Side-chain replacements in a minibinder against a pyridoxamine 5'-phosphate oxidase family protein

The target is a pyridoxamine 5'-phosphate oxidase family protein from Candidatus Binatus sp.

Target sequence: MATWNELETDAPDIAAAGRQMLYQFGVGLAFLATLRKDGAPRLHPVCPTIVDGRLYALIGPSPKRGDLKRDGRYALHTFPPVDVDDEFLVMGRAEFIDDKTIEEKVRNDCVSRGMTSTGDDLPFEFRIESVMHAKYPGGHGTWPPKYSIWKSS

Starting binder sequence: MSRFERMEEVARKIMKKLGLEKELDDFLKSIKDSDNRELLLSIFVIKIMQKNKTPDKEFFNLFQ

Structure prediction before any mutation:
Amino acid sequence: MATWNELETDAPDIAAAGRQMLYQFGVGLAFLATLRKDGAPRLHPVCPTIVDGRLYALIGPSPKRGDLKRDGRYALHTFPPVDVDDEFLVMGRAEFIDDKTIEEKVRNDCVSRGMTSTGDDLPFEFRIESVMHAKYPGGHGTWPPKYSIWKSS
Amino acid sequence: MSRFERMEEVARKIMKKLGLEKELDDFLKSIKDSDNRELLLSIFVIKIMQKNKTPDKEFFNLFQ
């Protein structure tokens, strides 16, 4: 599995497209898929952010936090852009980062983008197994997309 | 206050500023029986903020 920086090094165009879609609202935004205790899927919005070449999110007390602590398998899919149907999907394993220095860096980044923090949210790193970028060059409702796929070693 | 009630409260502030409070009421009625109301409301509000170019950081904070 890889960091965001390794994705950028190996596939700079895919990473640039993903970063643009992730941050289209001035903060990171994606849908997060996790696994419930019984194996059923859960889907919720989350605000991931890239700090020091790693993809994080601060996650407060919630069912999705419990899911990730039990089983780190995830998918993150970006919110669609305004004028195109382009997609960016990340899959891999999330890990709770029990490190106060990293927590503070991630928190400071979120605050710098205009978010607030309650102090009970915890940093998770989304380690990357695979990425897919779908590009729709003709805009909304056009077909087919061009797919670009990257997999970590 | 429930997580959904907090989300609805923030969504209403956003919709009021945009003159879309009736649309919010109609939408909330349409999802009343869903098991996924938080997700559906989240998508509804995010698309409206995107279309109107009015992102609201209080709403995004609800996703932490």
């Amino acid at each position: 599995m890889a960091t965001w920086n390794e994705l950028e090094t190996d596939a700079p165009d895919i990473a640039a497209a993903g970063r643009q879609m992730l941050y289209q609202f001035g903060v990171g935004l994606a849908f997060l898929a996790t696994l419930r205790k019984d194996g059923a899927p859960r889907l919720h919005p989350v605000c991931p952010t890239i700090v020091d070449g790693r993809l994080y999110a601060l996650i407060g007390p919630s069912p999705k936090r419990g899911d990730l602590k039990r089983d780190g398998r995830y998918a993150l899919h970006t919110f669609p852009p305004v004028d195109v149907d382009d997609e960016f999907l990340v899959m891999g394993r999330a890990e709770f980062i029990d490190d106060k220095t990293i927590e503070e860096k991630v928190r400071n980044d979120c605050v710098s983008r205009g978010m607030t923090s309650t102090g009970d949210d915890l940093p998770f790193e989304f380690r990357i197994e695979s990425v897919m970028h779908a590009k729709y060059p003709g805009g909304h409702g056009t077909w087919p997309p061009k797919y670009s796929i990257w997999k970590s070693s | 206050m429930s997580r959904f009630e907090r989300m609805e409260e923030v969504a209403r502030k956003i919709m009021k500023k945009l003159g879309l409070e009736k649309e919010l009421d109609d939408f909330l009625k349409s999802i009343k029986d869903s098991d996924n109301r938080e997700l559906l409301l989240s998508i509804f509000v995010i698309k409206i903020m995107q279309k109107n170019k009015t992102p609201d950081k209080e709403f995004f904070n609800l996703f932490q």

Each effect reported here rests on a computed assessment of a predicted complex, so neither structures nor outcomes are measured.

The first design makes the replacement F60Y in the binder's fourth helix, and the modelled interface deteriorates sharply. Phe60 rests against the target's Phe25, Val27 and Leu29, and tyrosine keeps the same partners. The contacts do not explain the loss, but a hydroxyl is probably costly to bury among such nonpolar side chains.

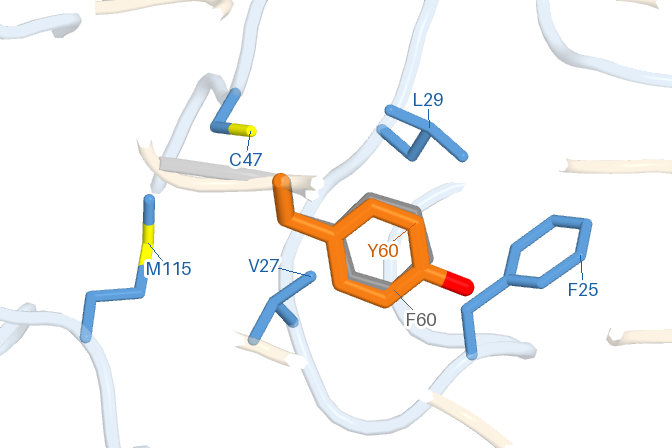
F60Y near target Phe25, Val27 and Leu29, with the old side chain in gray, the new one in orange and target residues in blue. These views use one predicted model apiece and draw its polar contacts as dashes; the description keeps to bonds found in a majority of the models.

Q50L, in the third helix, also makes the modelled interface deteriorate greatly relative to the start. Gln50 hydrogen-bonds to target Gln24 and the backbone of Pro80 while lying against Phe25, Phe79 and Val82. Leucine keeps that packing and reaches Pro81, but its side chain cannot hydrogen-bond. Extra nonpolar contact appears to be a poor substitute for the amide.

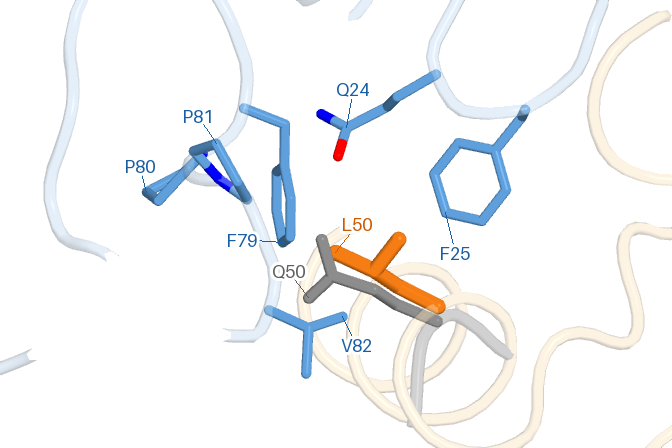
Q50L with target Gln24, Phe25, Phe79, Pro80, Pro81 and Val82.

With K57R in the fourth helix, the modelled interface is essentially unchanged. Like lysine, arginine lies along target Val27 and Gly114 and hydrogen-bonds to the backbone of Arg113. Its added bond to the backbone of target Phe25 brings no evident benefit, and the start remains the running best.

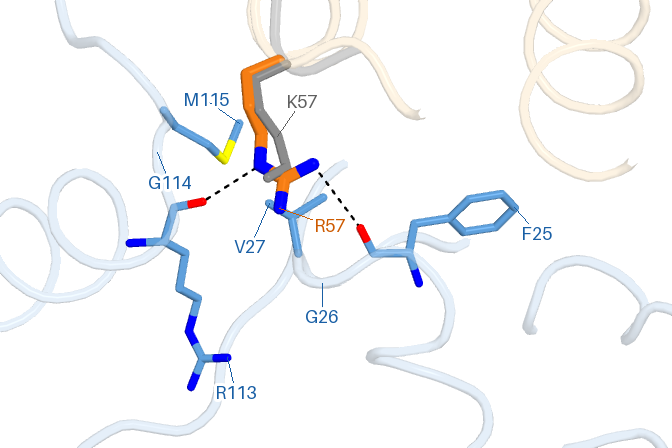
K57R with target Phe25, Val27, Arg113 and Gly114.

Next comes E38S in the third helix, and the modelled interface holds steady. Glu38 only grazes target His44, and the shorter serine has no lasting contact, so there was probably little to lose.

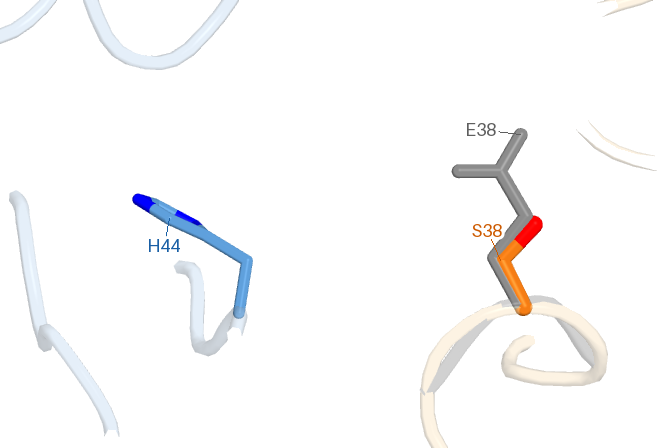
E38S beside target His44.

N61T, in the fourth helix, leaves the modelled interface about where it was. Asn61 touches target Met115 and Thr116, hydrogen-bonding to both the backbone and side chain of the latter. Threonine keeps the backbone bond and the packing on Thr116, while binder Gln64 gains target Leu58. The side-chain bond seems dispensable or compensated, but the replacement is not kept.

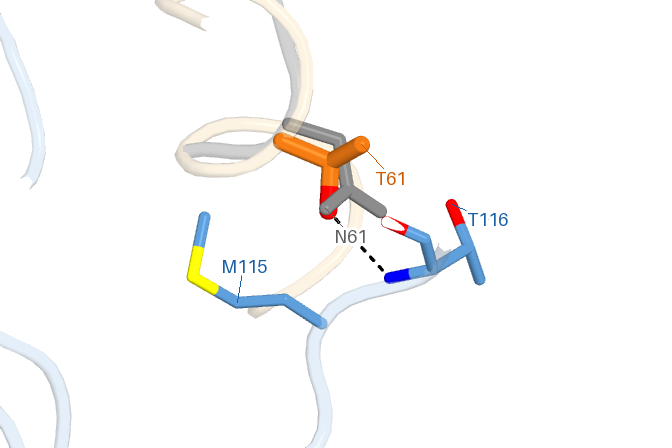
N61T with target Met115 and Thr116.

The modelled interface deteriorates with F63Y, at the end of the fourth helix. Phe63 sits against target Leu29, Pro45 and Cys47, and its backbone hydrogen-bonds to target Lys64. Tyrosine gains the target's His44 and Val46 but loses Leu29 and that bond, suggesting that the residue shifts to accommodate its hydroxyl.

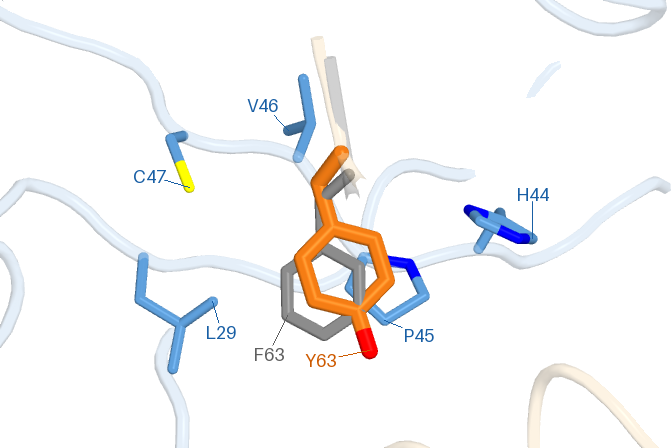
F63Y with target Leu29, His44, Pro45, Val46 and Cys47.

Under F60W the modelled interface deteriorates severely. Tryptophan keeps the partners of Phe60 and adds target Cys47 and Met115, but its neighbours suffer. Binder Lys57 leaves target Val27, binder Asn61 leaves target Met115, and binder Phe63 loses its bond to target Lys64. The larger ring probably disturbs the seating of the whole helix.

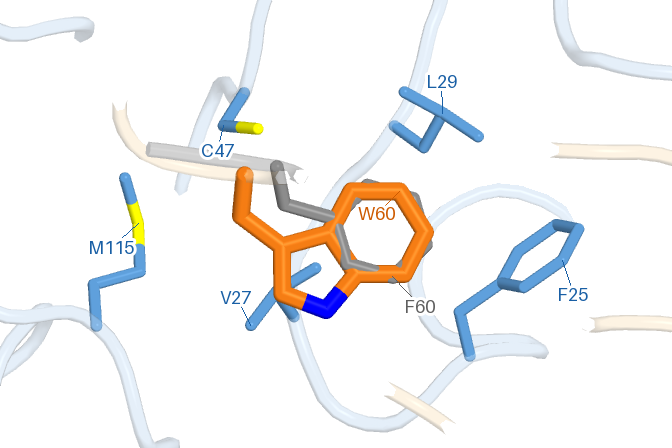
F60W with target Phe25, Val27, Leu29, Cys47 and Met115.

The next design combines R3H/F60M/Q64L, and the modelled interface deteriorates by a wide margin. In the first helix, histidine removes a positive charge near target Lys64 and makes no lasting contact. Met60 keeps target Val27 and Leu29 but loses Phe25, while the binder's terminal Leu64 touches target Leu58 as well as Met115. The backbone bond from binder Phe63 disappears again. These losses may outweigh any relief of repulsion, though no single replacement can be blamed.

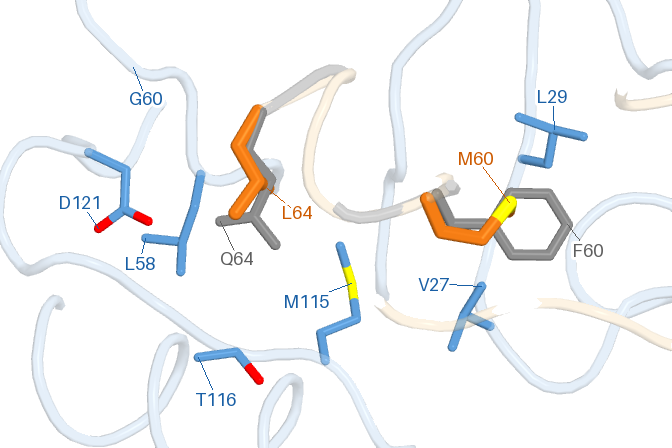
Q64L and F60M with target Val27, Leu29, Leu58 and Met115.

With D26K/I46L/K57L, the modelled interface improves. Position 26, in the second helix, has no steady target contact before or after. Leu46, in the third, keeps isoleucine's contacts with target Leu29 and Phe79 but loses Phe25. Leu57 still covers target Val27 and Gly114 without the bond to Arg113, and binder Phe60 now reaches target Cys47. The leucines may let the helices settle better on this nonpolar surface, but the contributions cannot be separated. All three replacements enter the new running best.

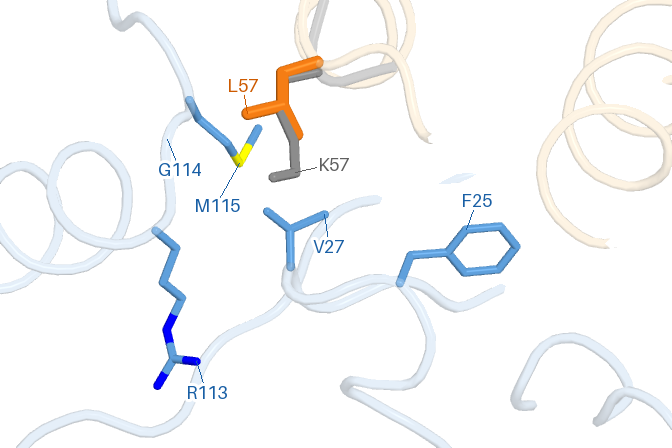
K57L with target Phe25, Val27, Arg113 and Gly114.

Adding P55V, in the loop before the fourth helix, improves the modelled interface further. Proline only brushes target Phe25, whereas valine packs against it. Better burial of that aromatic ring is a likely reason, although freeing the backbone from proline's constraint could also help. Val55 is carried forward in the running best.

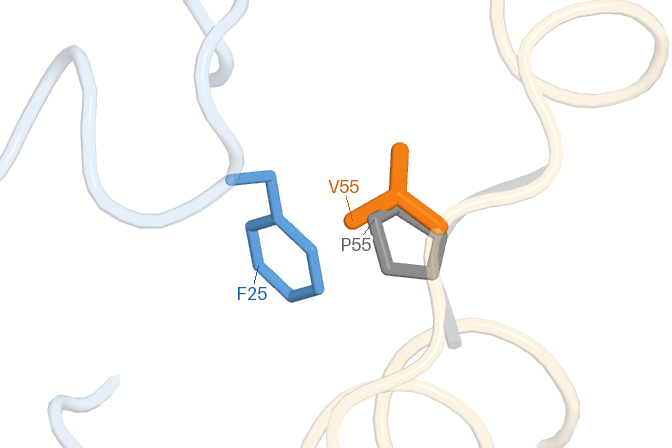
P55V beside target Phe25.

N36D/L57H/F60M makes no appreciable difference to the modelled interface. Loop position 36 has no lasting target contact in either form. His57 gives up target Val27 and restores the bond to the Arg113 backbone, while Met60 trades target Phe25 for Met115. Elsewhere, binder Ser42, Leu46 and Asn61 pick up target Pro45, Phe25 and Met115, respectively. Methionine is thus tolerated at position 60 in this setting, perhaps because other residues cover Phe25, but none of the replacements is kept.

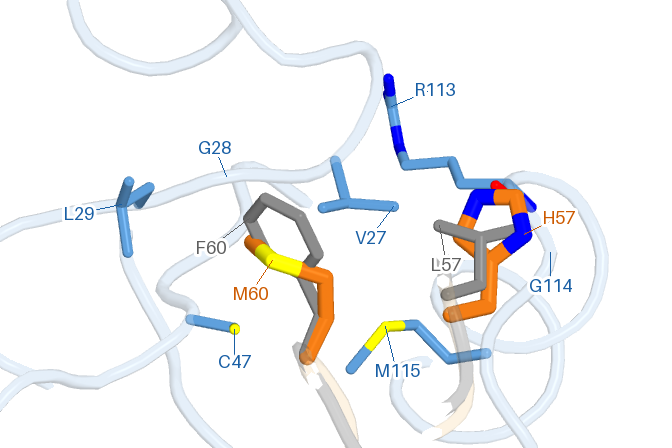
F60M and L57H with target Val27, Leu29, Cys47, Arg113, Gly114 and Met115.

When the running best receives L46M/K47T/F63W, the modelled interface deteriorates steeply. Met46 adds target Phe31 and Pro45, but the adjacent Thr47 scarcely reaches target Phe79, on which lysine rested. Trp63 keeps target Pro45 and Cys47 while losing Leu29 and the backbone bond to Lys64. The same losses accompanied F63Y, which makes tryptophan a plausible culprit, though it is not tested alone.

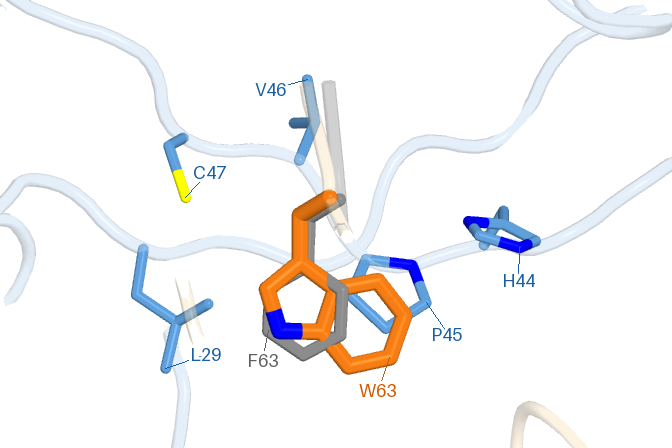
F63W with target Leu29, Pro45 and Cys47.

The modelled interface stays level with K47S/F60M/Q64R. Ser47 nearly loses target Phe79, Met60 holds only target Val27 and Leu29, and binder Leu57 slips off Val27. In return, Arg64 forms a salt bridge with target Asp121 and a hydrogen bond to the Thr116 backbone, albeit near the like charge of Arg107. Binder Leu46 again picks up target Phe25. Gains and losses may cancel, and the running best stands.

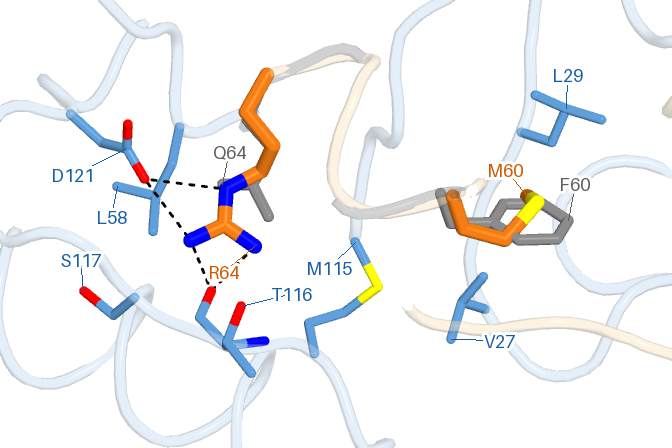
Q64R and F60M with target Val27, Leu29, Thr116 and Asp121.

L46S/L57M/F63L follows, and the modelled interface deteriorates heavily. Met57 keeps leucine's partners, but the small, polar Ser46 loses target Leu29. Leu63 retains only target Pro45 and forfeits the backbone bond, and binder Val55 comes away from target Phe25. Minor gains elsewhere apparently cannot offset this thinning of the hydrophobic centre.

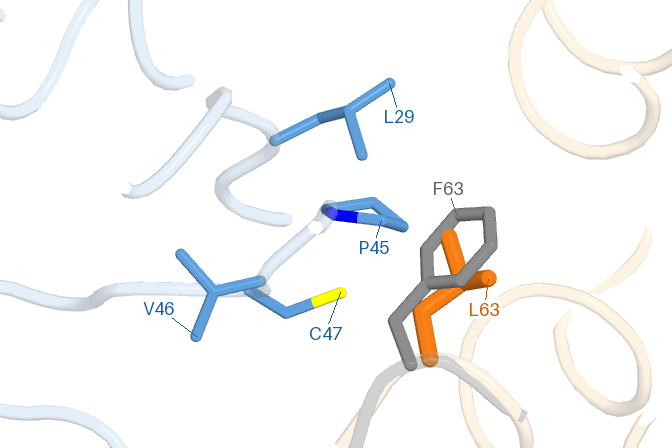
F63L with target Leu29, Pro45, Val46 and Cys47.

On its own, Q64K leaves the modelled interface much the same. Glutamine leans on target Met115, whereas lysine makes a salt bridge with target Asp121 and a hydrogen bond to the Thr116 backbone. Its own backbone also bonds to the target's Lys64. At a chain end, such polar contacts may only just repay the cost of shedding water and losing mobility. Gln64 stays.

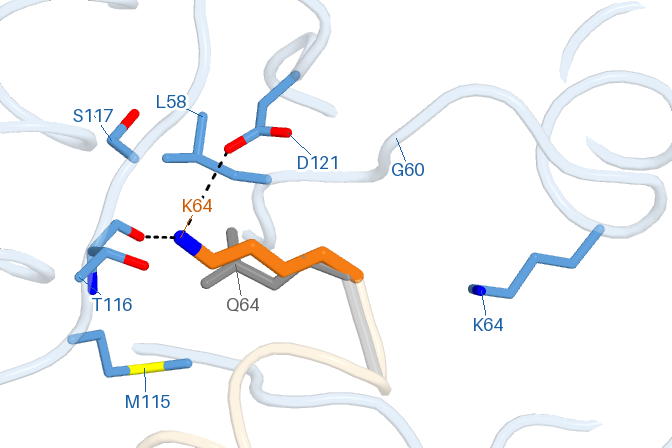
Binder Q64K with the target's Lys64, Met115, Thr116 and Asp121.

In the design M49Y/N61D/F63Y, the modelled interface deteriorates sharply. Tyr49, in the third helix, settles against target Phe25, which methionine only skimmed. Asp61 preserves the hydrogen bonds to target Thr116 but introduces a negative charge. Tyr63 keeps target Leu29 this time, yet still loses the bond to target Lys64. F63Y was unfavorable alone and probably contributes, while the other replacements may add to the damage.

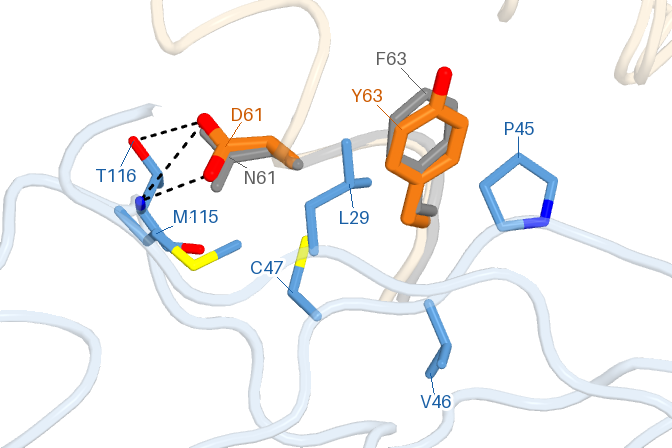
F63Y and N61D with target Leu29, Pro45, Cys47, Met115 and Thr116.

With L46M alone, the modelled interface deteriorates. Methionine keeps target Leu29 and Phe79 and adds Phe31, so lost contacts are not the explanation. Its longer, more flexible chain may fit less comfortably than branched leucine. It could therefore account for part of the larger decline with L46M/K47T/F63W.

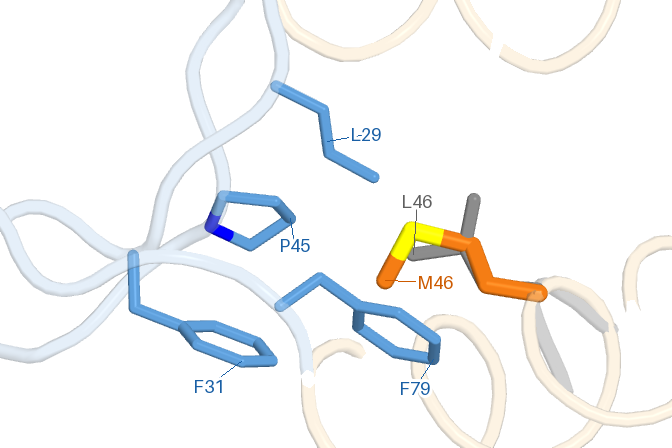
L46M with target Leu29, Phe31, Pro45 and Phe79.

The best design overall carries D26K/I46L/P55V/K57L. Its modelled interface improves on that of the start and is predicted with confidence.

Final binder sequence: MSRFERMEEVARKIMKKLGLEKELDKFLKSIKDSDNRELLLSIFVLKIMQKNKTVDLEFFNLFQ

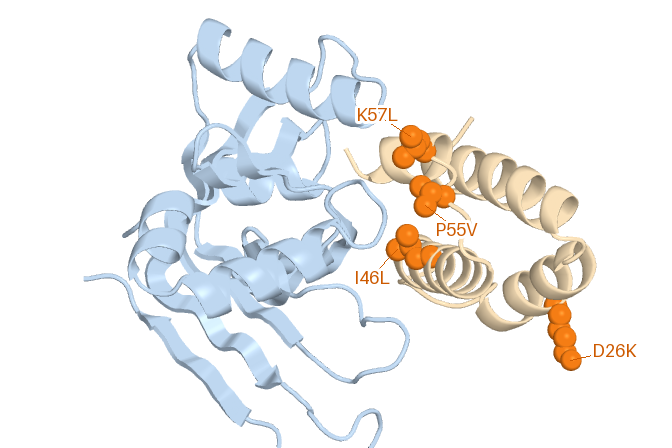
The whole final complex, with the target in pale blue, the binder in pale orange and the side chains of D26K/I46L/P55V/K57L as orange spheres.

The predictions favor a binder whose third and fourth helices cover the target's hydrophobic surface with closely fitted side chains. Phenylalanine is preferred at binder position 60, against target Phe25, Val27, Leu29 and Cys47, with methionine tolerated only in some combinations. It is also preferred at position 63, against target Leu29, Pro45 and Cys47, and every design that loses this residue's backbone bond to target Lys64 fares worse. Around these rings, the predictions favor valine at 55 on target Phe25, and leucines at 46 and 57, although the leucines' benefit is seen only jointly with Lys26. Binder Leu39 and Ile43 cover target Phe31 but are never varied.

Among polar residues, the predictions most clearly favor binder Gln50, with its hydrogen bonds to target Gln24 and the Pro80 backbone. Binder positions 38, 61 and 64 appear more forgiving, and a salt bridge to target Asp121 brings no clear predicted gain. The replacements to avoid are tyrosine or tryptophan at 60, tyrosine at 63, leucine at 50 and methionine at 46. Tryptophan or leucine at 63 and serine at 46 are also suspect, on the weaker evidence of combined replacements.